The nanobody studied here covers a largely helical surface of a PadR family transcriptional regulator from unclassified Bacillota. Most of this surface comes from the C-terminal part of the sequence shown, which may be one domain of the protein, and mixes aliphatic and aromatic side chains with charged ones. A helical segment near the N-terminus completes the site. All structures and binding effects described here are computational predictions, not measurements.

Target sequence: MNIQFKKGVIELCVFSILSKKDHTAYELVKIISSSVKVPVGNLYPLLRHLTYEGLLETTMKEINGDSKKTYRLTKKGFEAKEIYLLEWQDIIYRVSNLIEED

Starting nanobody sequence: EVQLVESGGGLVQPGGSLRLSCAASGVTFSNNAMGWFRQAPGKGREFVATHRNYNGRGRTNYADSVKGRFTISRDNAGNSVYLQMNSLRAEDTAVYYCLFYDLDGGFFGRGEPYWGQGTQVTVSS

Predicted complex (target, then binder):
């Protein structure tokens, strides 16, 4: 799988999950890995990059007595999610047509 | 360069209707998406509806909050997009922005979205 394509798919998953609720990096890895049945690897470099670009932001939240870094989607991040979704929908449509043609 | 001009906004009572139009210039007629986002005061832009055109085949998508009330359409040349808004509610009050996105020009956020200047829709008694 092309490394840019895999990265983009994982980013879309991160945006989609965070658009519903804030999460820690650990929770994001668990959700993505269980849903798509692939190793996600180290998500921290990707989360750091998205945060630097202003698409995510962080806050400290007490979870089970521990203070843990929690990620949320910014306003800019919500816009990026919708653009990524457009690209995903188009790619799926194109690939489906190609696979199903005789 | 792609330029987008929205029109059709205004003041309307709850339950009323409006039709938004967006005229595009500088558009290639290849694979692209056009659509509508909106921004209420103090909030980010939120998705409303899109029409994706790929090899002459169109597909639409709507936010759950507007399904059954709003209808997106495009002309045959693909230079204008429309949003028919029926059964309007106070929560539909926002600035509505036209979007153009080249589906061949980007790869997971690498393309450049183009936005119009916005048209105000106000739903109030």
């Amino acid at each position: 799988m092309n490394i840019q394509f895999k990265k983009g798919v994982i980013e879309l998953c991160v945006f989609s999950i965070l658009s519903k609720k804030d999460h820690t990096a650990y929770e994001l890895v668990k959700i993505i890995s269980s849903s798509v049945k692939v190793p996600v690897g180290n998500l921290y470099p990707l989360l750091r990059h998205l945060t630097y670009e202003g698409l995510l932001e962080t806050t400290m939240k007490e979870i089970n007595g521990d203070s843990k870094k929690t990620y949320r989607l910014t306003k800019k991040g919500f816009e990026a999610k919708e653009i990524y979704l457009l690209e995903w929908q188009d790619i799926i449509y194109r690939v489906s047509n190609l696979i199903e043609e005789d | 360069e792609v330029q987008l001009v929205e029109s059709g906004g205004g003041l309307v009572q709850p339950g009323g209707s409006l039709r938004l139009s967006c005229a595009a210039s500088g558009v290639t007629f290849s694979n692209n998406a056009m659509g509508w986002f909106r921004q209420a005061p103090g909030k980010g832009r939120e998705f409303v509806a899109t029409h994706r055109n790929y090899n002459g085949r169109g597909r639409t998508n709507y936010a759950d909050s507007v399904k059954g009330r709003f209808t997106i359409s495009r002309d045959n040349a693909g230079n204008s997009v429309y949003l028919q808004m029926n059964s309007l509610r106070a929560e539909d009050t926002a600035v509505y922005y036209c979007l153009f996105y080249d589906l061949d020009g980007g790869f997971f956020g690498r393309g450049e979205p183009y936005w119009g200047q916005g048209t105000q829709v106000t739903v109030s008694s």

Residues are numbered sequentially along each chain, not by an antibody scheme. In the starting model, the nanobody's framework meets target residues Lys75, Glu79 and Glu82, CDR2 lies along Leu86, Gln89, Tyr93 and Arg94, and CDR3 reaches from Glu87 and Asp90 across to Phe5 and Gly8. Every mutation is in the nanobody. Each variant is built on and compared with the working design, the best so far, which is initially the starting sequence.

The first variant, Arg57His/Phe107Leu, is predicted to be harmless. In CDR2, Arg57 rests against the target's Tyr93, which histidine only grazes. In CDR3, Phe107 lies against target Gln4 and Phe5, whereas leucine makes marginal contact with Phe5 and Glu87, and the neighbouring Phe108 loses its contact with target Trp88. These interactions appear to contribute little at this stage, and the working design is unchanged.

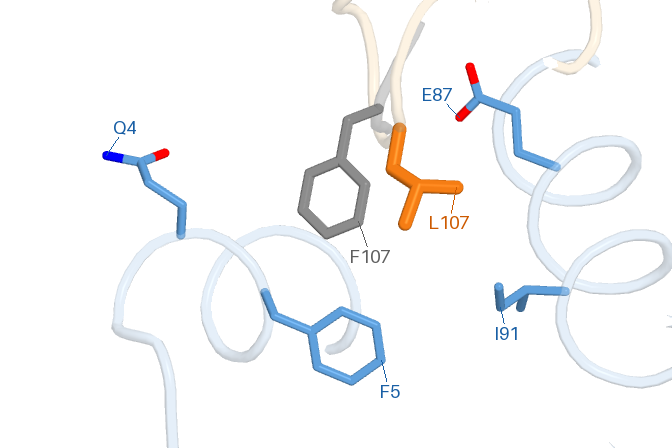
Phe107Leu near target Gln4, Phe5, Glu87 and Ile91, with the old side chain in gray, the new one in orange and target residues in blue. The close-ups each come from a single predicted structure, whose polar contacts are dashed; some don't hold up in repeat predictions, and the text doesn't count them.

Arg110Leu, in CDR3, is expected to reduce affinity greatly. Arg110 only brushes the target's Gln4, yet with leucine the nanobody can no longer be placed reliably. So slight a contact does not explain the result.

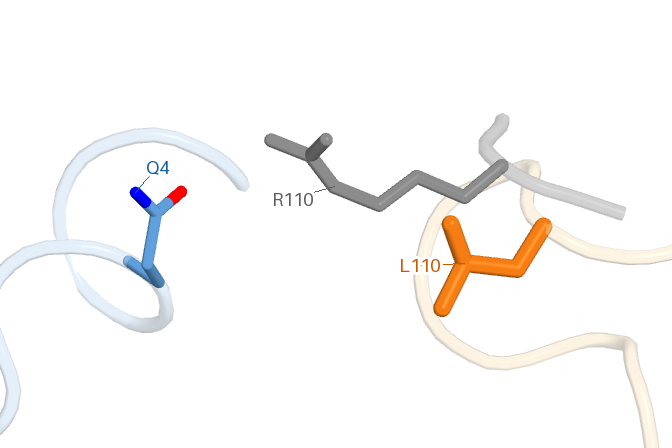
Arg110Leu beside target Gln4.

For Arg52Ile/Arg110Leu, the predicted effect is strongly negative, again without a dependable model of the complex. Arg52, in CDR2, lies against target Leu86 and Gln89 and hydrogen bonds to the latter, which an isoleucine side chain cannot do. Because Arg110Leu alone is already so damaging, however, the loss cannot be assigned to position 52.

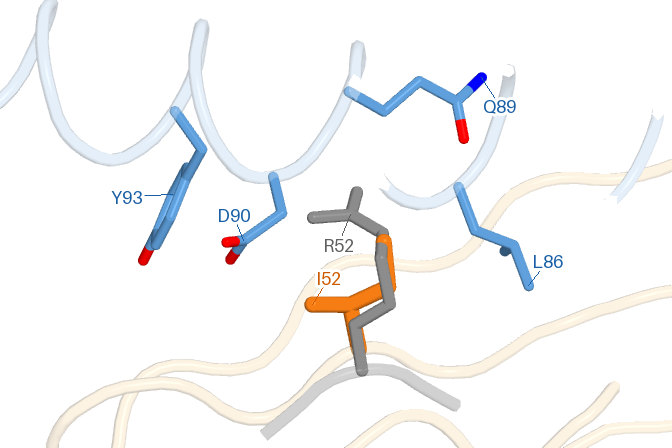
Arg52Ile with target Leu86, Gln89, Asp90 and Tyr93.

With Asn31Asp/Arg59Gly, predicted binding is weaker. Asn31, in CDR1, sits at the fringe of the target's Arg94, while Arg59, in CDR2, leans on Tyr93. Glycine removes that side chain and may loosen the loop, but the variant's binding mode is uncertain and the two mutations are not tested separately.

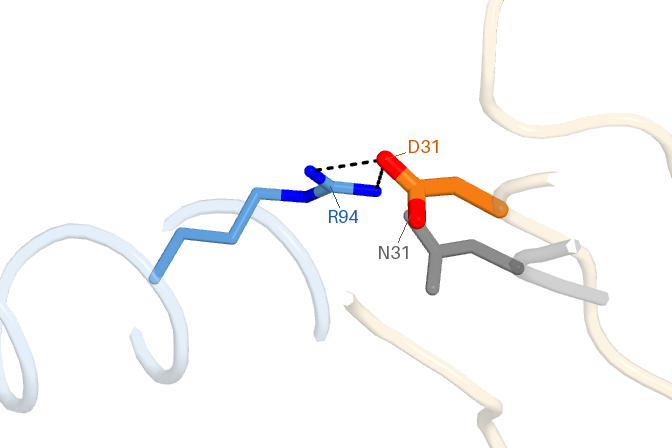
Asn31Asp next to target Arg94.

Gly111Glu is predicted to be very harmful. This CDR3 glycine lies just within reach of the target's Glu87, and the variant yields no reliable arrangement of the two chains. A plausible reason is that the new carboxylate is repelled by that of Glu87.

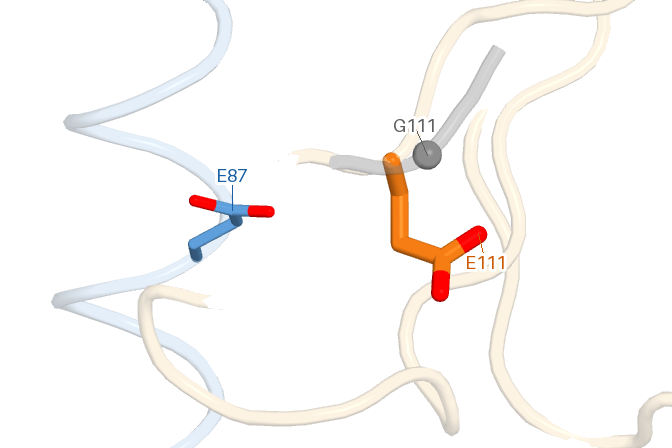
Gly111Glu and target Glu87.

Arg57Ser leaves predicted binding essentially unchanged. The short serine makes only glancing contact with the target's Tyr93, against which arginine rests. Together with the earlier histidine, this suggests that a long, positively charged side chain is dispensable here.

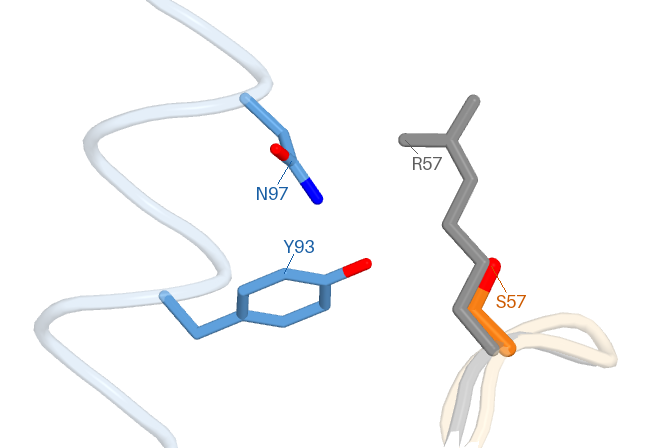
Arg57Ser near target Tyr93 and Asn97.

The predicted effect of Arg52Thr is neutral. Threonine makes no persistent contact with the target, giving up the packing on Leu86 and Gln89 and the hydrogen bond to Gln89. The nanobody's Phe47, Thr50 and Tyr54 also lose their packing against target Glu82, Leu86 and Tyr93, respectively, while Tyr54 gains a hydrogen bond to Arg94. That bond may compensate in part, but Arg52 seems less important than its contacts imply.

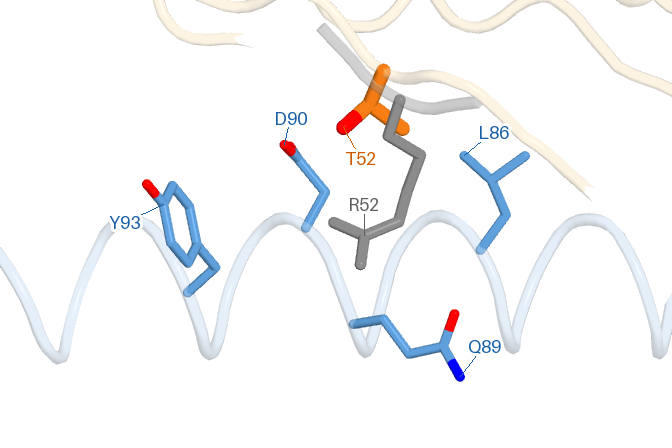
Arg52Thr alongside target Leu86, Gln89, Asp90 and Tyr93.

Asn31Ala is expected to have little effect on affinity. Asparagine and alanine both make only marginal contact with the target's Arg94, so the amide group probably adds little at this edge of the interface.

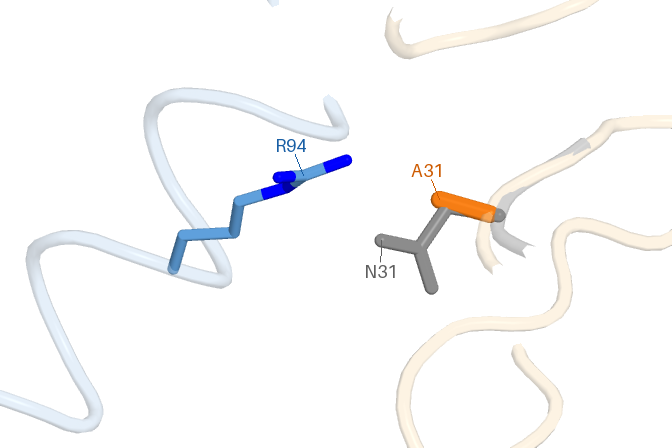
Asn31Ala beside target Arg94.

Predicted binding is much weaker with Leu103Ala. In the working design, this CDR3 leucine lies against the target's Asp90; with alanine, no well-defined complex emerges. The branched side chain may be needed to fill space against the helix or to support the loop, which a methyl group would do poorly.

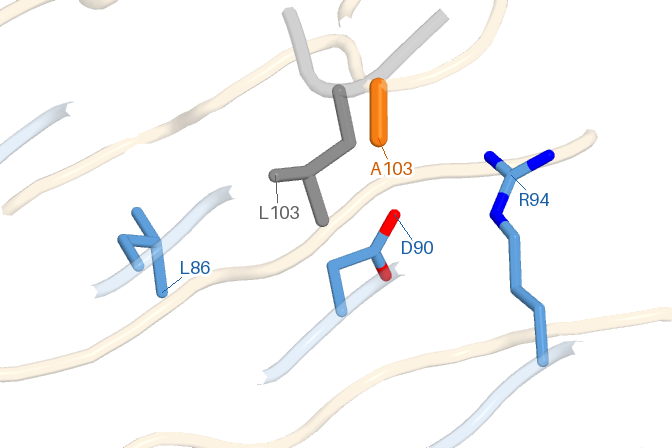
Leu103Ala with target Leu86, Asp90 and Arg94.

Tyr101Leu is predicted to be harmless. Tyr101, in CDR3, contacts target Ile83 and Glu87 and hydrogen bonds to Glu87. Leucine cannot keep that bond, but suits the aliphatic surface of Ile83 and Leu86, both of which it touches. The backbone of the nanobody's Gly111 meanwhile forms a hydrogen bond to Glu87, possibly offsetting the loss. No mutation so far is carried forward.

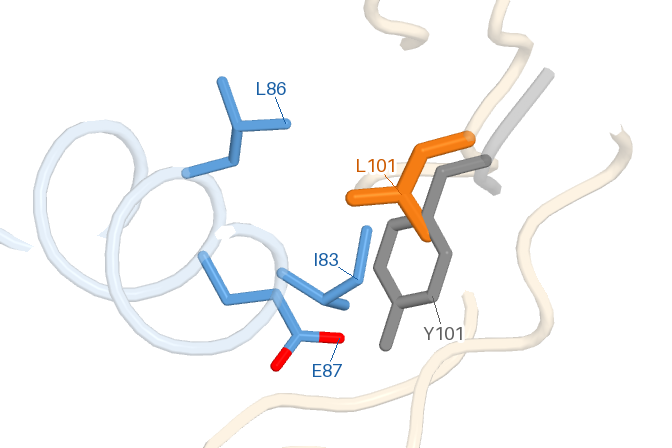
Tyr101Leu among target Ile83, Leu86 and Glu87.

Thr50Phe/Gly109Ala is expected to enhance affinity. Position 50, in CDR2, contacts the target's Leu86 before and after, but phenylalanine offers it a larger nonpolar surface. Ala109 preserves the backbone hydrogen bond from Gly109 to target Glu87 and may stiffen CDR3. The clearest change is at the nanobody's Arg110, which now forms a salt bridge with target Glu11, hydrogen bonds to the Gly8 backbone and lies against Tyr84, while Phe108 loses its packing on Tyr84. Neither mutation can be credited alone, and both enter the working design.

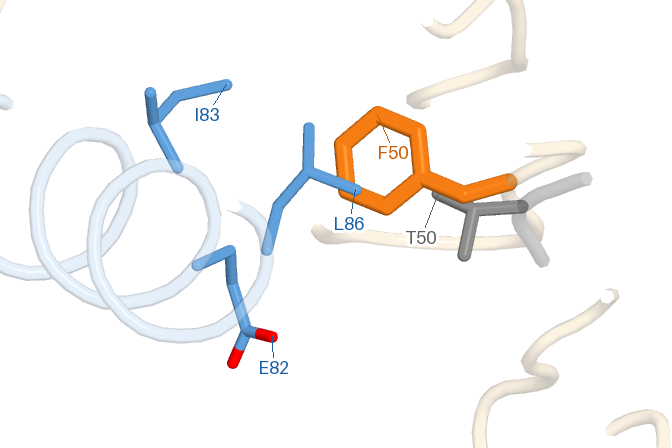
Thr50Phe near target Glu82, Ile83 and Leu86.

The predicted effect of Phe107Tyr is positive. In the working design, Phe107 contacts target Phe5 and Ile91. Tyrosine keeps Ile91, lies along Glu87 and Asp90, and hydrogen bonds to Asp90 and Arg94, suggesting that a ring with a polar tip suits this boundary between nonpolar and charged surface.

Elsewhere, the nanobody's Asn31 and Leu103 settle against target Arg94 and Leu86, respectively, and its Asn61 hydrogen bonds to Gln89. The backbone hydrogen bonds from Leu103 to Arg94 and from Ala109 to Glu87 disappear, as does the packing of Phe108 on Trp88. Tyr107 is carried forward.

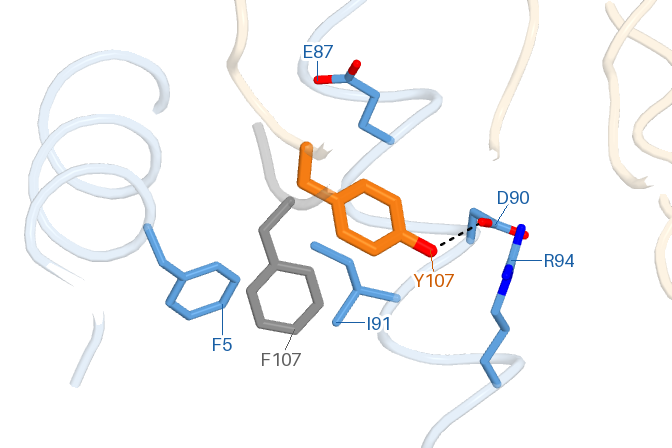
Phe107Tyr with target Phe5, Glu87, Asp90, Ile91 and Arg94.

Arg110Leu, tried on this working design, has a neutral predicted effect. Arginine here forms salt bridges with target Glu11 and Glu53, and both contacts and hydrogen bonds to Tyr84. Leucine replaces these interactions with packing against Glu53, Leu55 and Tyr84. The backbones of the nanobody's Leu103 and Phe108 gain hydrogen bonds to target Arg94 and Tyr84, and Phe108 regains Trp88, while Asn31 loses its packing on Arg94 and Tyr107 its packing on Asp90.

The mutation that was so damaging in the starting sequence is thus tolerated, perhaps because the loop now presents position 110 to a patch that accepts either chemistry. Arg110 is retained.

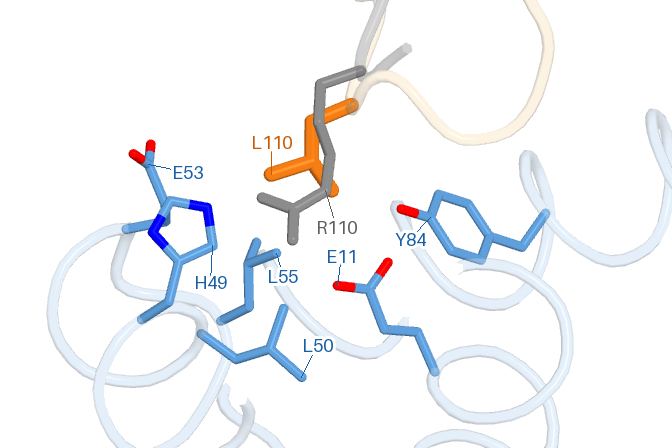
Arg110Leu among target Glu11, His49, Leu50, Glu53, Leu55 and Tyr84.

Tyr107Asp is expected to reduce affinity sharply, and the resulting complex is too uncertain to describe. Aspartate lacks the ring that covers target Glu87, Asp90 and Ile91, and is probably too short to reproduce the hydrogen bonds to Asp90 and Arg94. It would also bring negative charge to an already acidic part of the helix.

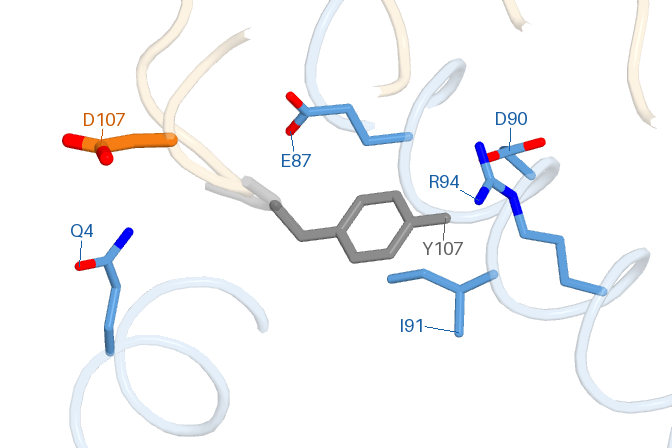
Tyr107Asp, laid onto the working design's pose, with target Gln4, Glu87, Asp90, Ile91 and Arg94.

With Gly111Arg, predicted binding is stronger. Gly111 has no lasting contact with the target in the working design, whereas arginine forms a salt bridge with Glu87. The contrast with Gly111Glu supports the inference that charge matters here. The backbone hydrogen bonds from the nanobody's Leu103 to target Arg94 and from Phe108 to Tyr84 are also restored.

The gain comes despite Arg110 approaching the target's similarly charged Lys7, and despite the loss of the Asn31 and Leu103 packing and the Asn61 hydrogen bond that appeared with Tyr107. Arg111 joins the working design.

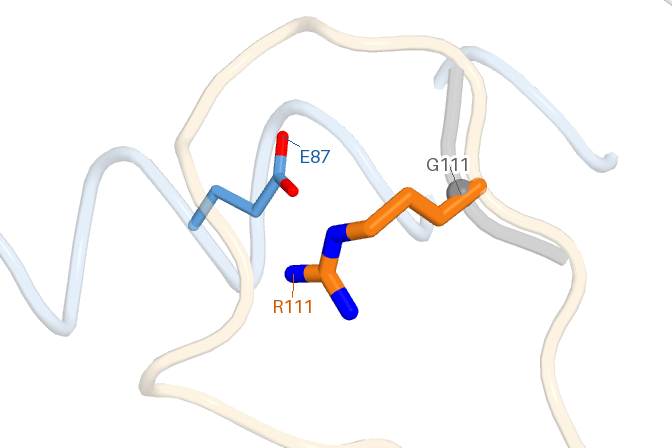
Gly111Arg beside target Glu87.

Tyr107Asp, introduced alongside Arg111, is predicted to be very harmful. The tyrosine's packing and its hydrogen bonds to target Asp90 and Arg94 give way to a carboxylate close to that of Glu87, and the salt bridge from Arg111 to Glu87 is lost. The nanobody's Asn31 gains contact with Arg94, Phe108 gains Glu87 and Trp88, and Arg110 moves away from Lys7, but these changes appear insufficient to offset the missing ring and the likely repulsion.

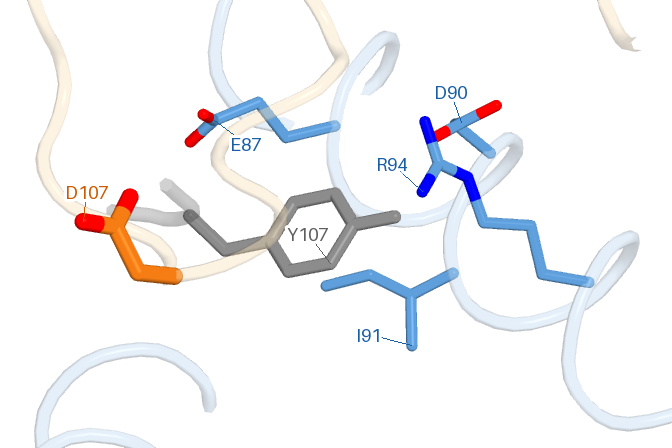
Tyr107Asp with target Glu87, Asp90, Ile91 and Arg94.

For Tyr101Leu/Tyr107Val, the predicted effect is strongly negative, and no credible placement of the nanobody is obtained. Both tyrosines contact the target's acidic residues: Tyr101 hydrogen bonds to Glu87, and Tyr107 to Asp90 as well as Arg94. Neither replacement can make such bonds. The earlier tolerance of Tyr101Leu points toward Val107 as the likelier cause, although that result comes from a different background.

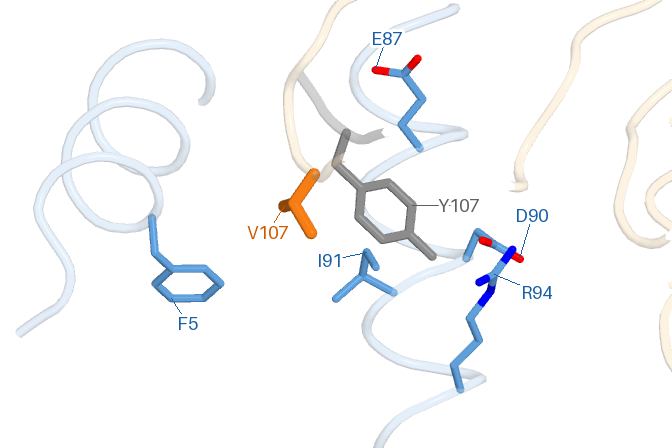
Tyr107Val near target Phe5, Glu87, Asp90, Ile91 and Arg94.

Phe108Thr is expected to reduce affinity severely. The Phe108 ring sits among target Phe5, Gly8, Tyr84 and Ile91, bridging the N-terminal and C-terminal parts of the site, while its backbone hydrogen bonds to Tyr84 and Glu87. With threonine the binding mode is unresolved. A small polar side chain presumably cannot fill this mostly hydrophobic recess or anchor the loop there.

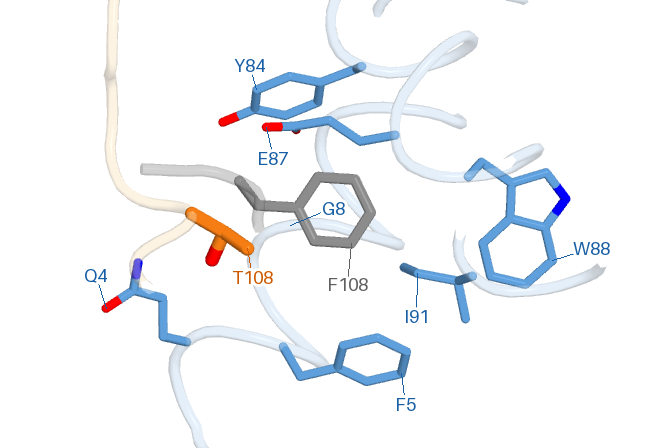
Phe108Thr, laid onto the working design's pose, with target Gln4, Phe5, Gly8, Tyr84, Glu87, Trp88 and Ile91.

Tyr107Ile makes predicted binding much weaker. Isoleucine contacts target Phe5 and Ile91, as phenylalanine did, but gives up the packing along Glu87 and Asp90 and the hydrogen bonds to Asp90 and Arg94. Target Arg94 also loses its salt bridge with the nanobody's Asp104 and its hydrogen bond to the Leu103 backbone, and the Phe108 backbone loses its bond to Tyr84. New packing by Phe37, Leu103 and Phe108, on target Glu79, Glu87 and Trp88 respectively, does not compensate. Tyr107 therefore seems to support a polar network that nonpolar contact alone cannot replace.

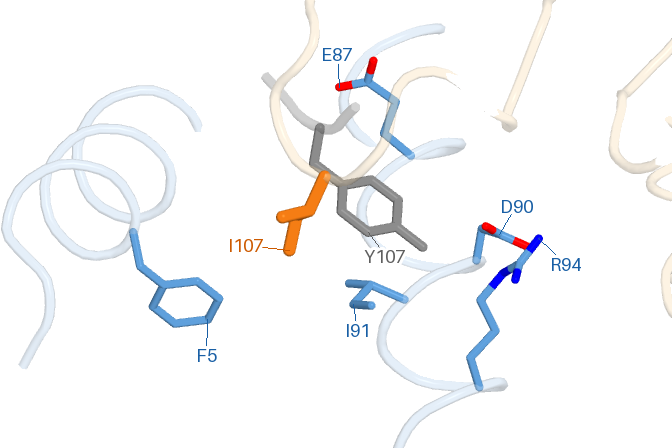
Tyr107Ile among target Phe5, Glu87, Asp90, Ile91 and Arg94.

The best design overall is Thr50Phe/Phe107Tyr/Gly109Ala/Gly111Arg. Its predicted binding is much stronger than that of the starting nanobody, although the modelled interface is only moderately certain.

Final nanobody sequence: EVQLVESGGGLVQPGGSLRLSCAASGVTFSNNAMGWFRQAPGKGREFVAFHRNYNGRGRTNYADSVKGRFTISRDNAGNSVYLQMNSLRAEDTAVYYCLFYDLDGGYFARREPYWGQGTQVTVSS

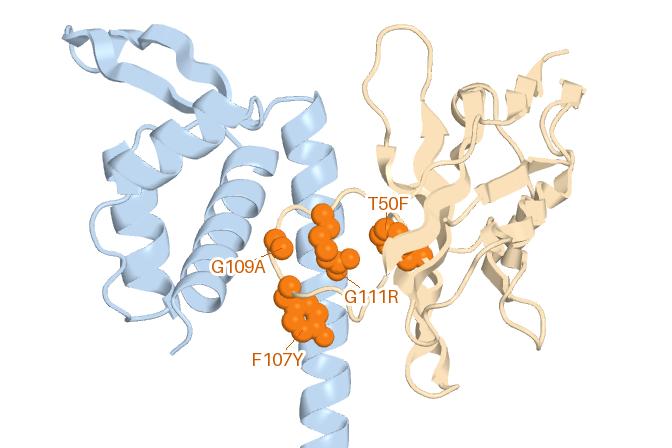
The whole final complex, with the target in pale blue, the nanobody in pale orange and the side chains that differ from the start as orange spheres.

For this target, the predictions favor an interface carried mainly by CDR3. They favor a large aromatic residue at nanobody position 108, between target Phe5, Gly8, Tyr84 and Ile91; tyrosine at 107, covering Ile91 while hydrogen bonding to Asp90 and Arg94; leucine at 103 against Asp90; and arginine at 111 opposite Glu87. Phe50, against target Leu86, and Ala109 are favored as a pair. The salt bridge from Asp104 to target Arg94 and the framework contacts with Lys75, Glu79 and Glu82 are present in both the starting and final models, but are not tested directly.

Nanobody positions 31, 52, 57 and 101 tolerate at least some substitution in the starting background, and position 110 accepts arginine or leucine only in the improved one. The predictions disfavor acidic side chains at 107 or 111, near the target's Glu87, an aliphatic replacement for Tyr107, and small residues in place of Leu103 or Phe108.